Researcher: The target is a DUF2321 domain-containing protein from a Planctomycetota bacterium: MAEYDVAQICPNRHVANDMHIDFPEFNKDFCEKCGEKTITQCPSCEKPIRGRLRESMSLSKFEPPAFCRFCGKVFPWTERKIIAAFELARLSQFAPKNSYF

The starting design is an 83-residue minibinder: NNEYDPEAIDALKKELDTAMIEVQRLIDEARAKGKLKKASKLGAIFRRHKRNLIATIKAGEASITVLRTFLGMFEELITLLKQ

Here is the predicted structure of the unmutated complex.
Amino acid sequence: MAEYDVAQICPNRHVANDMHIDFPEFNKDFCEKCGEKTITQCPSCEKPIRGRLRESMSLSKFEPPAFCRFCGKVFPWTERKIIAAFELARLSQFAPKNSYF
Amino acid sequence: NNEYDPEAIDALKKELDTAMIEVQRLIDEARAKGKLKKASKLGAIFRRHKRNLIATIKAGEASITVLRTFLGMFEELITLLKQ
Repeated sequence: MAEYDVAQICPNRHVANDMHIDFPEFNKDFCEKCGEKTITQCPSCEKPIRGRLRESMSLSKFEPPAFCRFCGKVFPWTERKIIAAFELARLSQFAPKNSYF
Repeated sequence: NNEYDPEAIDALKKELDTAMIEVQRLIDEARAKGKLKKASKLGAIFRRHKRNLIATIKAGEASITVLRTFLGMFEELITLLKQ
């Protein structure tokens, strides 16, 4: 029966609620940090985004998954991170020591 | 003494993790020994305290004093379960 809850996350990887089902009073339709609409389902396959293990005794920070475990596609925050990394690498070609790669 | 010192908060959260694991272990032990009323009663109290702790953290209200209060409540459950 140890089930995972559902995570509610904005496209910029801000976690609105890692326990969307068990603590619905903390759900946020829009991210309080960036204002973007939150999601609870994979945009590609509509399966739930895995949240915190419901019987966990850990109070550690929840880390958003990088990709959907059902369809394998990257989540929007992962895609944005990849795009941003490519853009910074491109810009660093004009700065001798400013490279992420 | 800052009630929201990140290092102190993190340390208390780790103590709470350890205490909650021990409470659950003792509840499971009591149930396995056939102490079903004790396991059910103290288990319900534990789940209520755990839910309240999680809600307090999500609300941004988990000061050092509040976390120590929850730690004390879990330590009391450990004592009761060992009786």

Where do they meet?

Modeller: All the structures and binding effects here come from computed predictions of the complex, not from measurements. The site has two parts. The target's loop around S56 to L59 lies against binder helices 1 and 2, which surround its M57 and L59. Helix 2 also meets a mixed polar and hydrophobic patch, made of the target's loop residues N17, D18, M19, D22 and F23 and its helical residues E25 and F26.

Researcher: The first mutation is R48K, at a helix 2 position with no stable contact to the target. Does it compromise predicted binding relative to the starting design?

Modeller: No, it's a predicted improvement, and this mutant becomes the parent, the design that further mutations build on. Lysine keeps the positive charge and makes no stable contact either, so the contacts don't explain the gain.

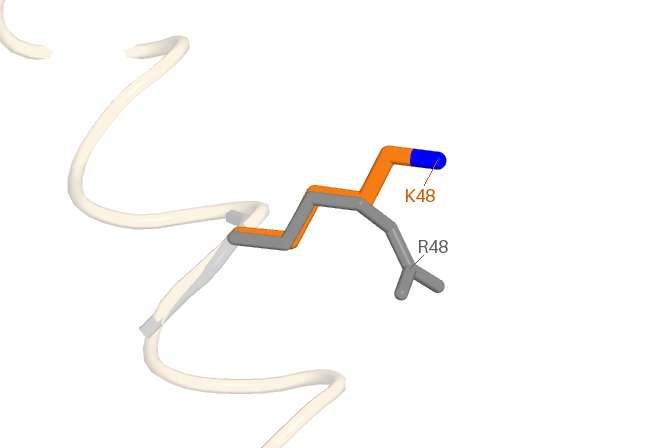
R48K, with the old side chain gray and the new one orange; target residues are blue in close-ups, but none is near enough to draw here. These views use one predicted model apiece and draw its polar contacts as dashes; the text goes by what most predictions agree on, which may be fewer bonds.

Researcher: In helix 1, D17 rests against the target's S58 and hydrogen-bonds to its L59 backbone, while I21 touches its M57. True or false: D17E/I21E would outperform the parent in modelled binding.

Modeller: False, it is predicted to underperform badly, with no reliable placement on the target. Glutamate may be a poor substitute for a hydrophobic side chain beside methionine, but this pair alone can't assign blame.

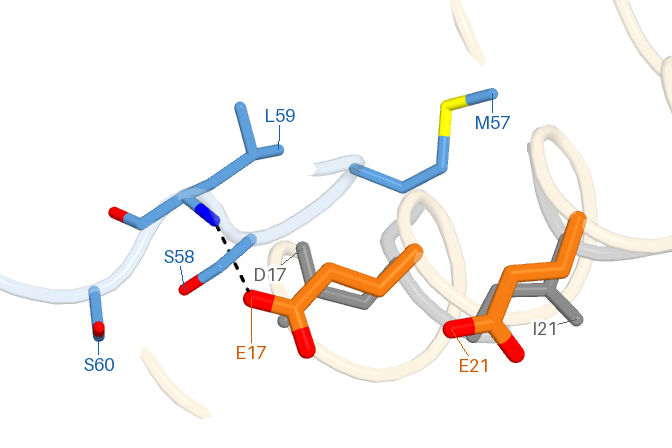
D17E/I21E beside target residues M57, S58, L59 and S60.

Researcher: The binder's K13 touches the target's L59, and its A55 touches the target's F26. Does predicted binding survive K13M/A55V intact?

Modeller: No, it weakens sharply in the prediction, and the binding arrangement becomes uncertain. Branched valine might crowd the target's F26, or the lost lysine might matter; the two effects can't be separated.

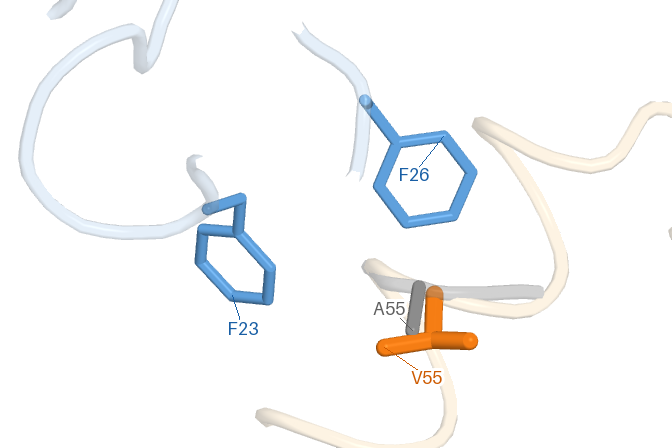
A55V with target residues F23 and F26.

Researcher: L53, in helix 2, also sits against the target's L59. Would L53M likely compromise the binder's hold?

Modeller: Yes, the predicted loss is large, and the mutant has no trustworthy bound position. Methionine is still hydrophobic, which suggests that leucine's compact, branched shape matters here.

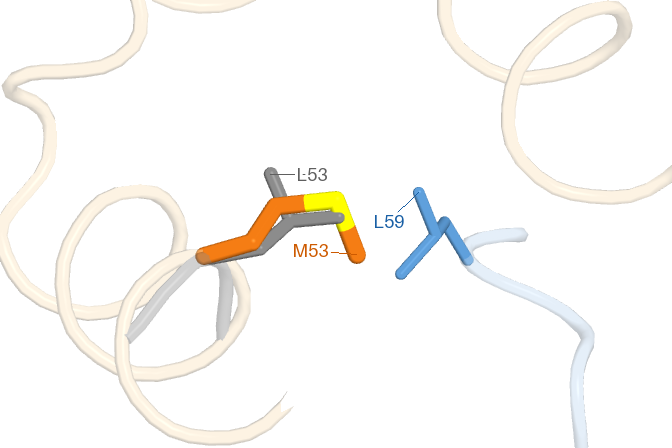
L53M, overlaid on the parent's pose, with target residue L59.

Researcher: The binder's K58 hydrogen-bonds to the target's N17, forms a salt bridge with its D18, and lies against its M19, F23 and F26. Say we engineer in K13R/K58F, also changing the lysine beside the target's L59. Gain, loss, or no real change?

Modeller: A large predicted loss, with the complex too uncertain to read contacts from. Phenylalanine can supply neither of K58's polar bonds, which is a plausible cause, though K13R may contribute.

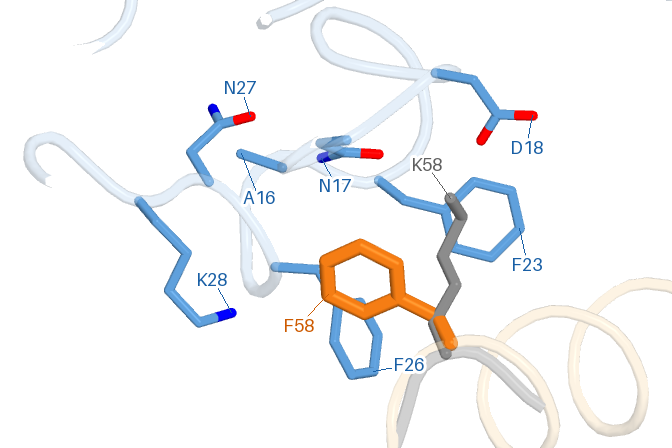
K58F, superimposed on the parent's pose, with target residues including N17, D18, F23 and F26.

Researcher: L53R returns to the helix 2 leucine that touches the target's L59. Does it compromise binding relative to the parent?

Modeller: Yes, it severely compromises predicted binding, and no dependable arrangement emerges. A long, charged side chain probably suits this hydrophobic contact poorly. Since methionine also fails, the position seems sensitive to shape as well.

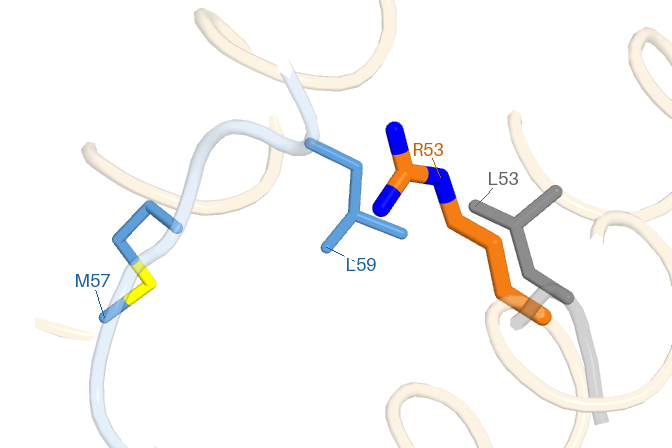
L53R near target residues M57 and L59.

Researcher: Neither D10 in helix 1 nor E76 in helix 3 consistently touches the target. True or false: D10E/E76M would outperform the parent.

Modeller: True, it is predicted to bind better, and both mutations join R48K in the parent. Neither new residue makes a lasting target contact. An indirect effect on helix stability or overall charge is possible, but neither mutation can be credited alone.

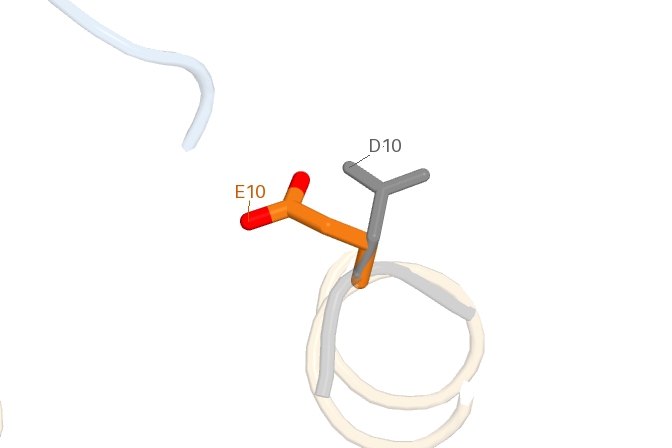
D10E, with no target residue close enough to show.

Researcher: In this parent, the binder's I54 nestles against the target's M19 and F23. Does binding survive I54M intact?

Modeller: No, modelled binding weakens greatly. M54 keeps the target's F23 but loses its M19. The binder's A55 gains contact with F23, while its K50 loses both the hydrogen bond to the target's S56 backbone and the contact with M57. Isoleucine's shape may therefore help seat helix 2 across both parts of the site.

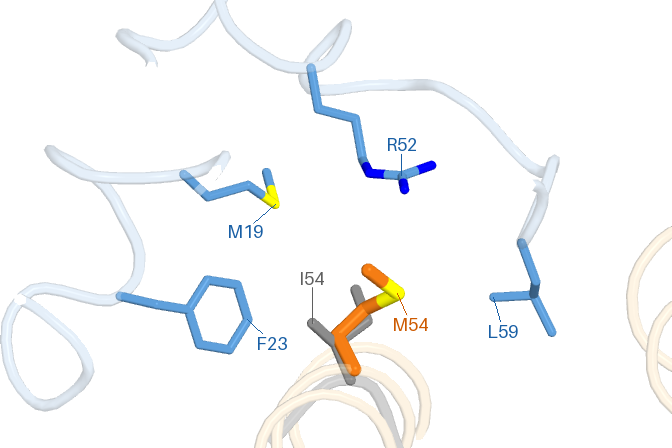
I54M with target residues M19, F23, R52 and L59.

Researcher: D17K reverses the charge of the binder residue that touches the target's S58 and bonds to its L59 backbone. Would that likely compromise the hold?

Modeller: Yes, the expected hold is far weaker, and the binder can't be placed with confidence. Aspartate can accept a hydrogen bond from a backbone NH, whereas lysine's side chain cannot, which may explain the loss.

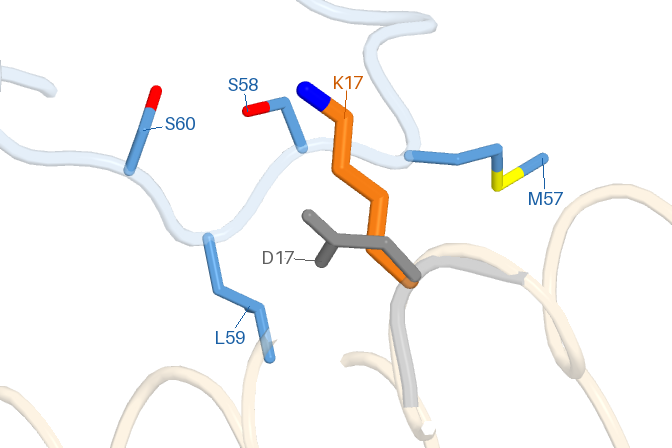
D17K, laid onto the parent's pose, with target residues M57 through S60.

Researcher: Say we engineer in D17Y instead, putting an aromatic ring by the target's S58 and L59. Gain, loss, or no real change?

Modeller: A large computed loss. The binder shifts, and Y17 touches the target's M57 in place of the old contacts. Tyrosine is probably too bulky to reproduce the backbone hydrogen bond.

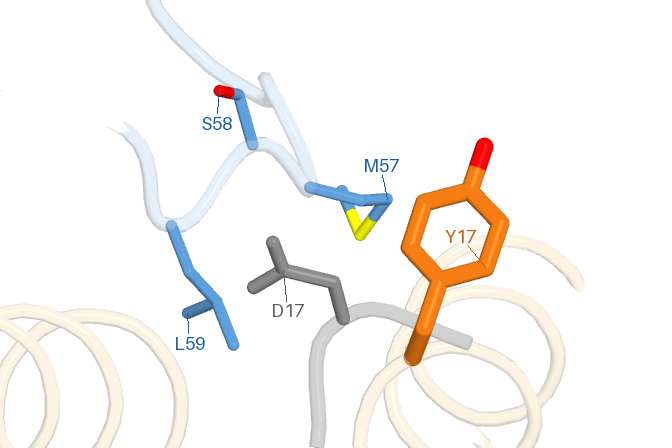
D17Y alongside target residues M57, S58 and L59.

Researcher: A59, in helix 2, touches the target's F26. Does A59S compromise binding relative to the parent?

Modeller: No, it roughly matches it in the prediction, and the parent stays as it is. S59 still meets the target's F26, so serine seems small enough to fit, with no evident benefit from its hydroxyl.

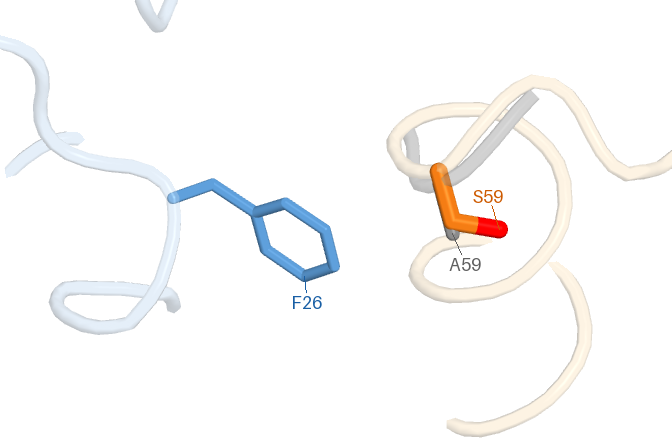
A59S next to target residue F26.

Researcher: The binder's M20 reaches both M57 and L59 of the target. True or false: M20V would outperform the parent.

Modeller: False, its predicted binding is much poorer. V20 reaches only the target's M57. Although the binder's D17 gains packing against L59, its Q24 and F46 lose M57, and its K50 loses the bond to the target's S56 backbone. Methionine's length probably helps keep this whole loop seated.

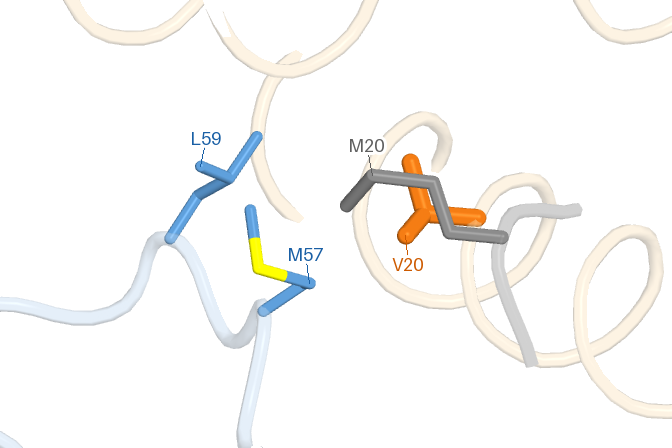
M20V with target residues M57 and L59.

Researcher: Now take D17E alone, lengthening the binder side chain that meets the target's S58 and L59 backbone. Does binding survive intact?

Modeller: Yes, and it is predicted to improve, so D17E enters the parent. E17 keeps the S58 contact and the backbone hydrogen bond, and adds packing against the target's L59. The extra methylene seems to provide that packing while preserving the carboxylate that lysine and tyrosine lack. This points to I21E as the likely problem in D17E/I21E, although the parent has changed since then.

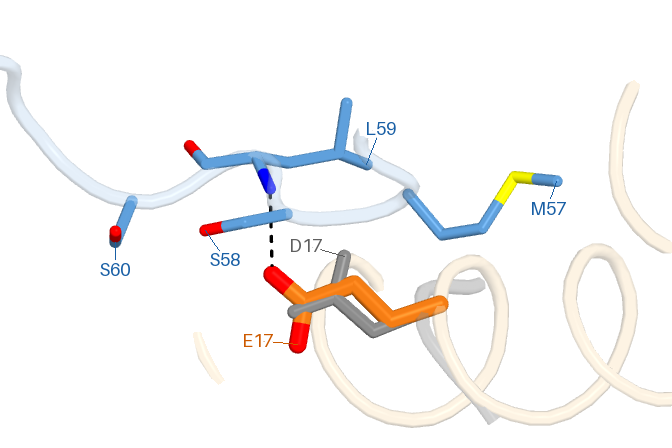
D17E beside target residues M57, S58, L59 and S60.

Researcher: The binder's L16 touches the target's L59. Its R51 hydrogen-bonds to the target's D22 backbone, rests on F23 and forms a salt bridge with E25. Would L16Y/R51F likely compromise the hold?

Modeller: Yes, heavily, according to the prediction, which gives no reliable bound arrangement. Phenylalanine cannot make arginine's polar bonds, and tyrosine may crowd the target's L59. Either or both could be responsible.

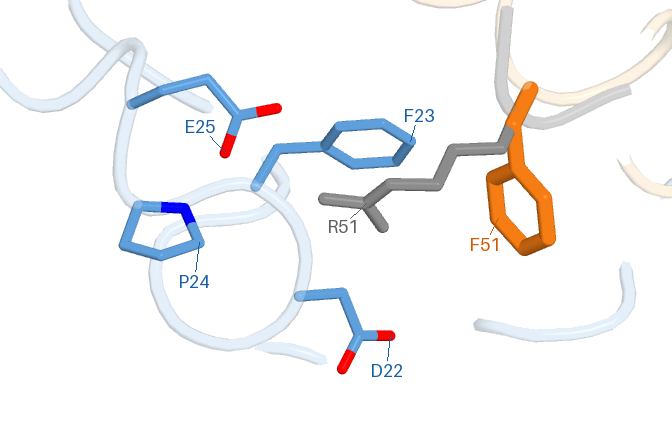
R51F with target residues D22, F23, P24 and E25.

Researcher: Say we engineer in K58A, trimming the binder lysine that meets the target's N17, D18, M19, F23 and F26. Gain, loss, or no real change?

Modeller: A large predicted loss. A58 has no stable target contact, and the binder moves. Its R51 gives up the bonds to the target's D22 and E25 and picks up M19 and F26, while its I54 loses F23. A new salt bridge from the binder's K48 to the target's E25 doesn't compensate. K58 appears to anchor this patch through both its charged tip and its hydrocarbon stem.

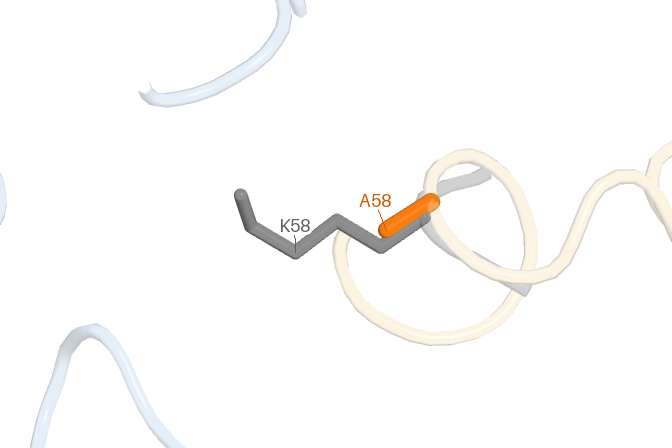
K58A, with the parent laid onto the new pose and no target residue near enough to draw.

Researcher: I21V shortens the helix 1 residue that touches the target's M57. Does it compromise binding relative to the parent?

Modeller: No, computed binding is about the same, and the parent keeps isoleucine. V21 still touches the target's M57, so a slightly smaller branched hydrophobic residue appears sufficient.

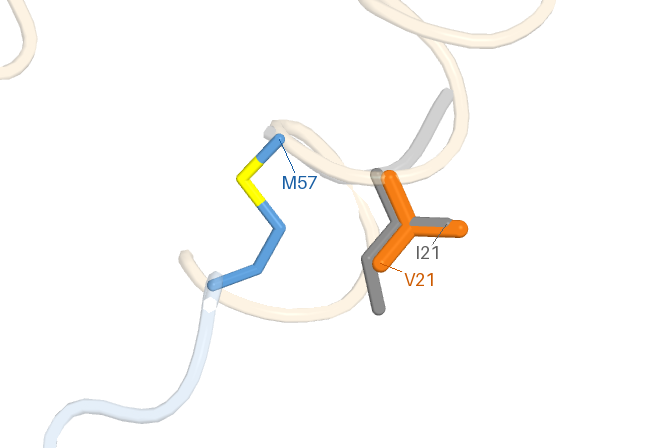
I21V next to target residue M57.

Researcher: E61 lies in a binder loop, without any persistent target contact. True or false: E61K would outperform the parent.

Modeller: False, the two are predicted to roughly tie, so E61K isn't carried forward. K61 doesn't engage the target either, which probably explains why reversing the charge matters so little.

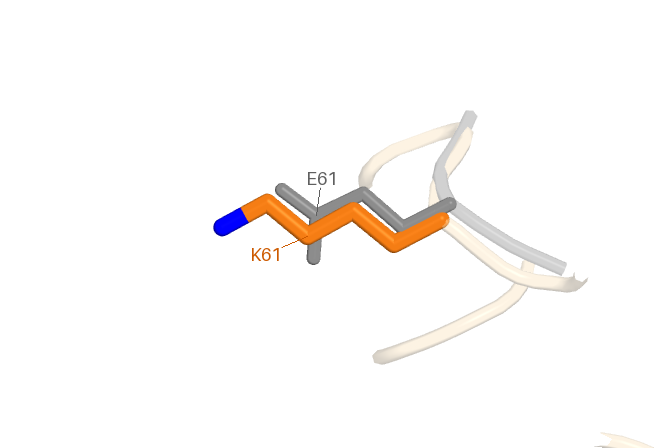
E61K, with no target residue within drawing distance.

Researcher: The binder's E17 packs against the target's S58 and L59 and bonds to the L59 backbone, while its R51 engages the target's D22, F23 and E25. Does binding survive E17I/R51V intact?

Modeller: No, predicted binding falls steeply, and the binder's placement is unresolved. Both replacements lack side-chain hydrogen-bonding groups, so the mutant probably loses a polar attachment at each part of the site. Their separate shares are unknown.

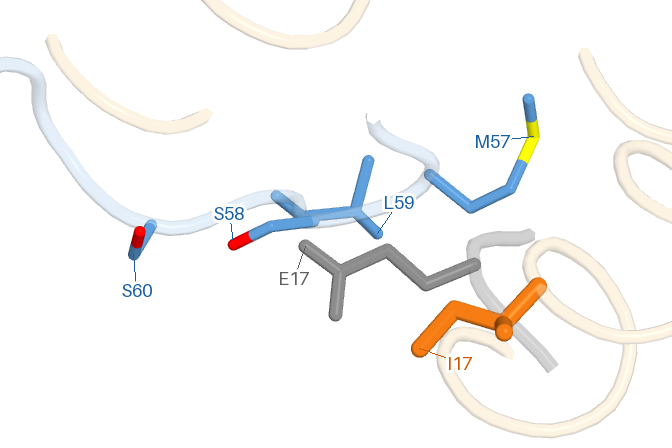
E17I with target residues M57 through S60.

Researcher: L16F puts a ring where the binder's leucine touches the target's L59. Would it likely compromise the hold?

Modeller: Yes, the modelled hold is far weaker, with no convincing bound position. The ring may be too bulky for the space around the target's L59, which would also fit the L16Y/R51F result.

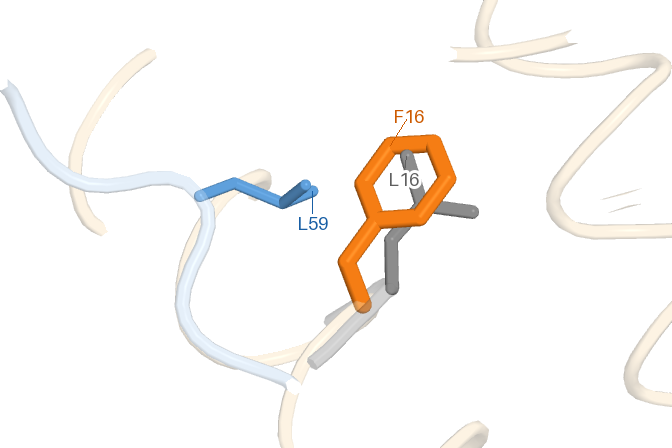
L16F, overlaid on the parent's pose, with target residue L59.

Researcher: Which design comes out best overall?

Modeller: The one carrying D10E/D17E/R48K/E76M: NNEYDPEAIEALKKELETAMIEVQRLIDEARAKGKLKKASKLGAIFRKHKRNLIATIKAGEASITVLRTFLGMFEMLITLLKQ

It is predicted to bind far better than the starting design, and its interface is modelled with confidence. Among the changed residues, only E17 makes stable contact with the target, so the contacts explain just part of the improvement.

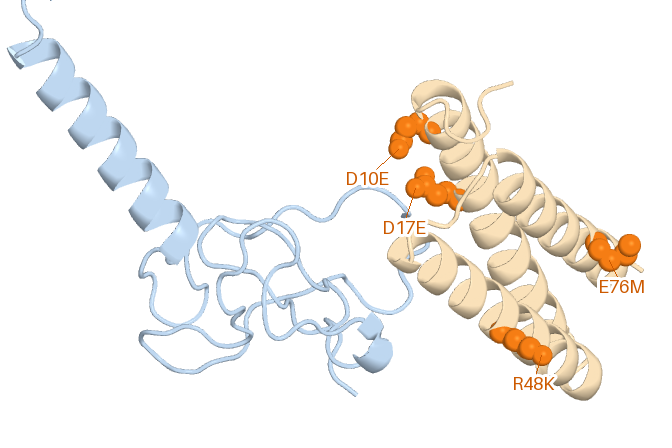
The final complex, with the target pale blue, the binder pale orange and the side chains that differ from the start as orange spheres.

Researcher: So what does this target want from a binder?

Modeller: Around the target's M57 and L59, the predictions favor a closely fitted hydrophobic surface: leucines at binder positions 16 and 53, a long methionine at 20, and isoleucine or valine at 21. The binder's K13, Q24, F46, K50 and I57 complete that surface, with K50 also bonding to the target's S56 backbone. At binder position 17 they favor a carboxylate that reaches the target's L59 backbone, with glutamate ahead of aspartate.

At the patch around the target's F23 and F26, they favor keeping isoleucine at binder position 54 and lysine at 58, which combines packing with bonds to the target's N17 and D18. The binder's R51 appears to play a similar role with the target's D22 and E25, though the evidence comes only from contacts and double mutants. Alanine or serine serves at binder position 59, and alanine is the cautious choice at 55.

The predictions argue against an aromatic ring at binder positions 16 or 17, a positive charge at 17 or 53, shortening 20 or 58, and probably an acid at 21. Even L53M and I54M carry large predicted costs, so side-chain shape seems to matter here as well as hydrophobicity.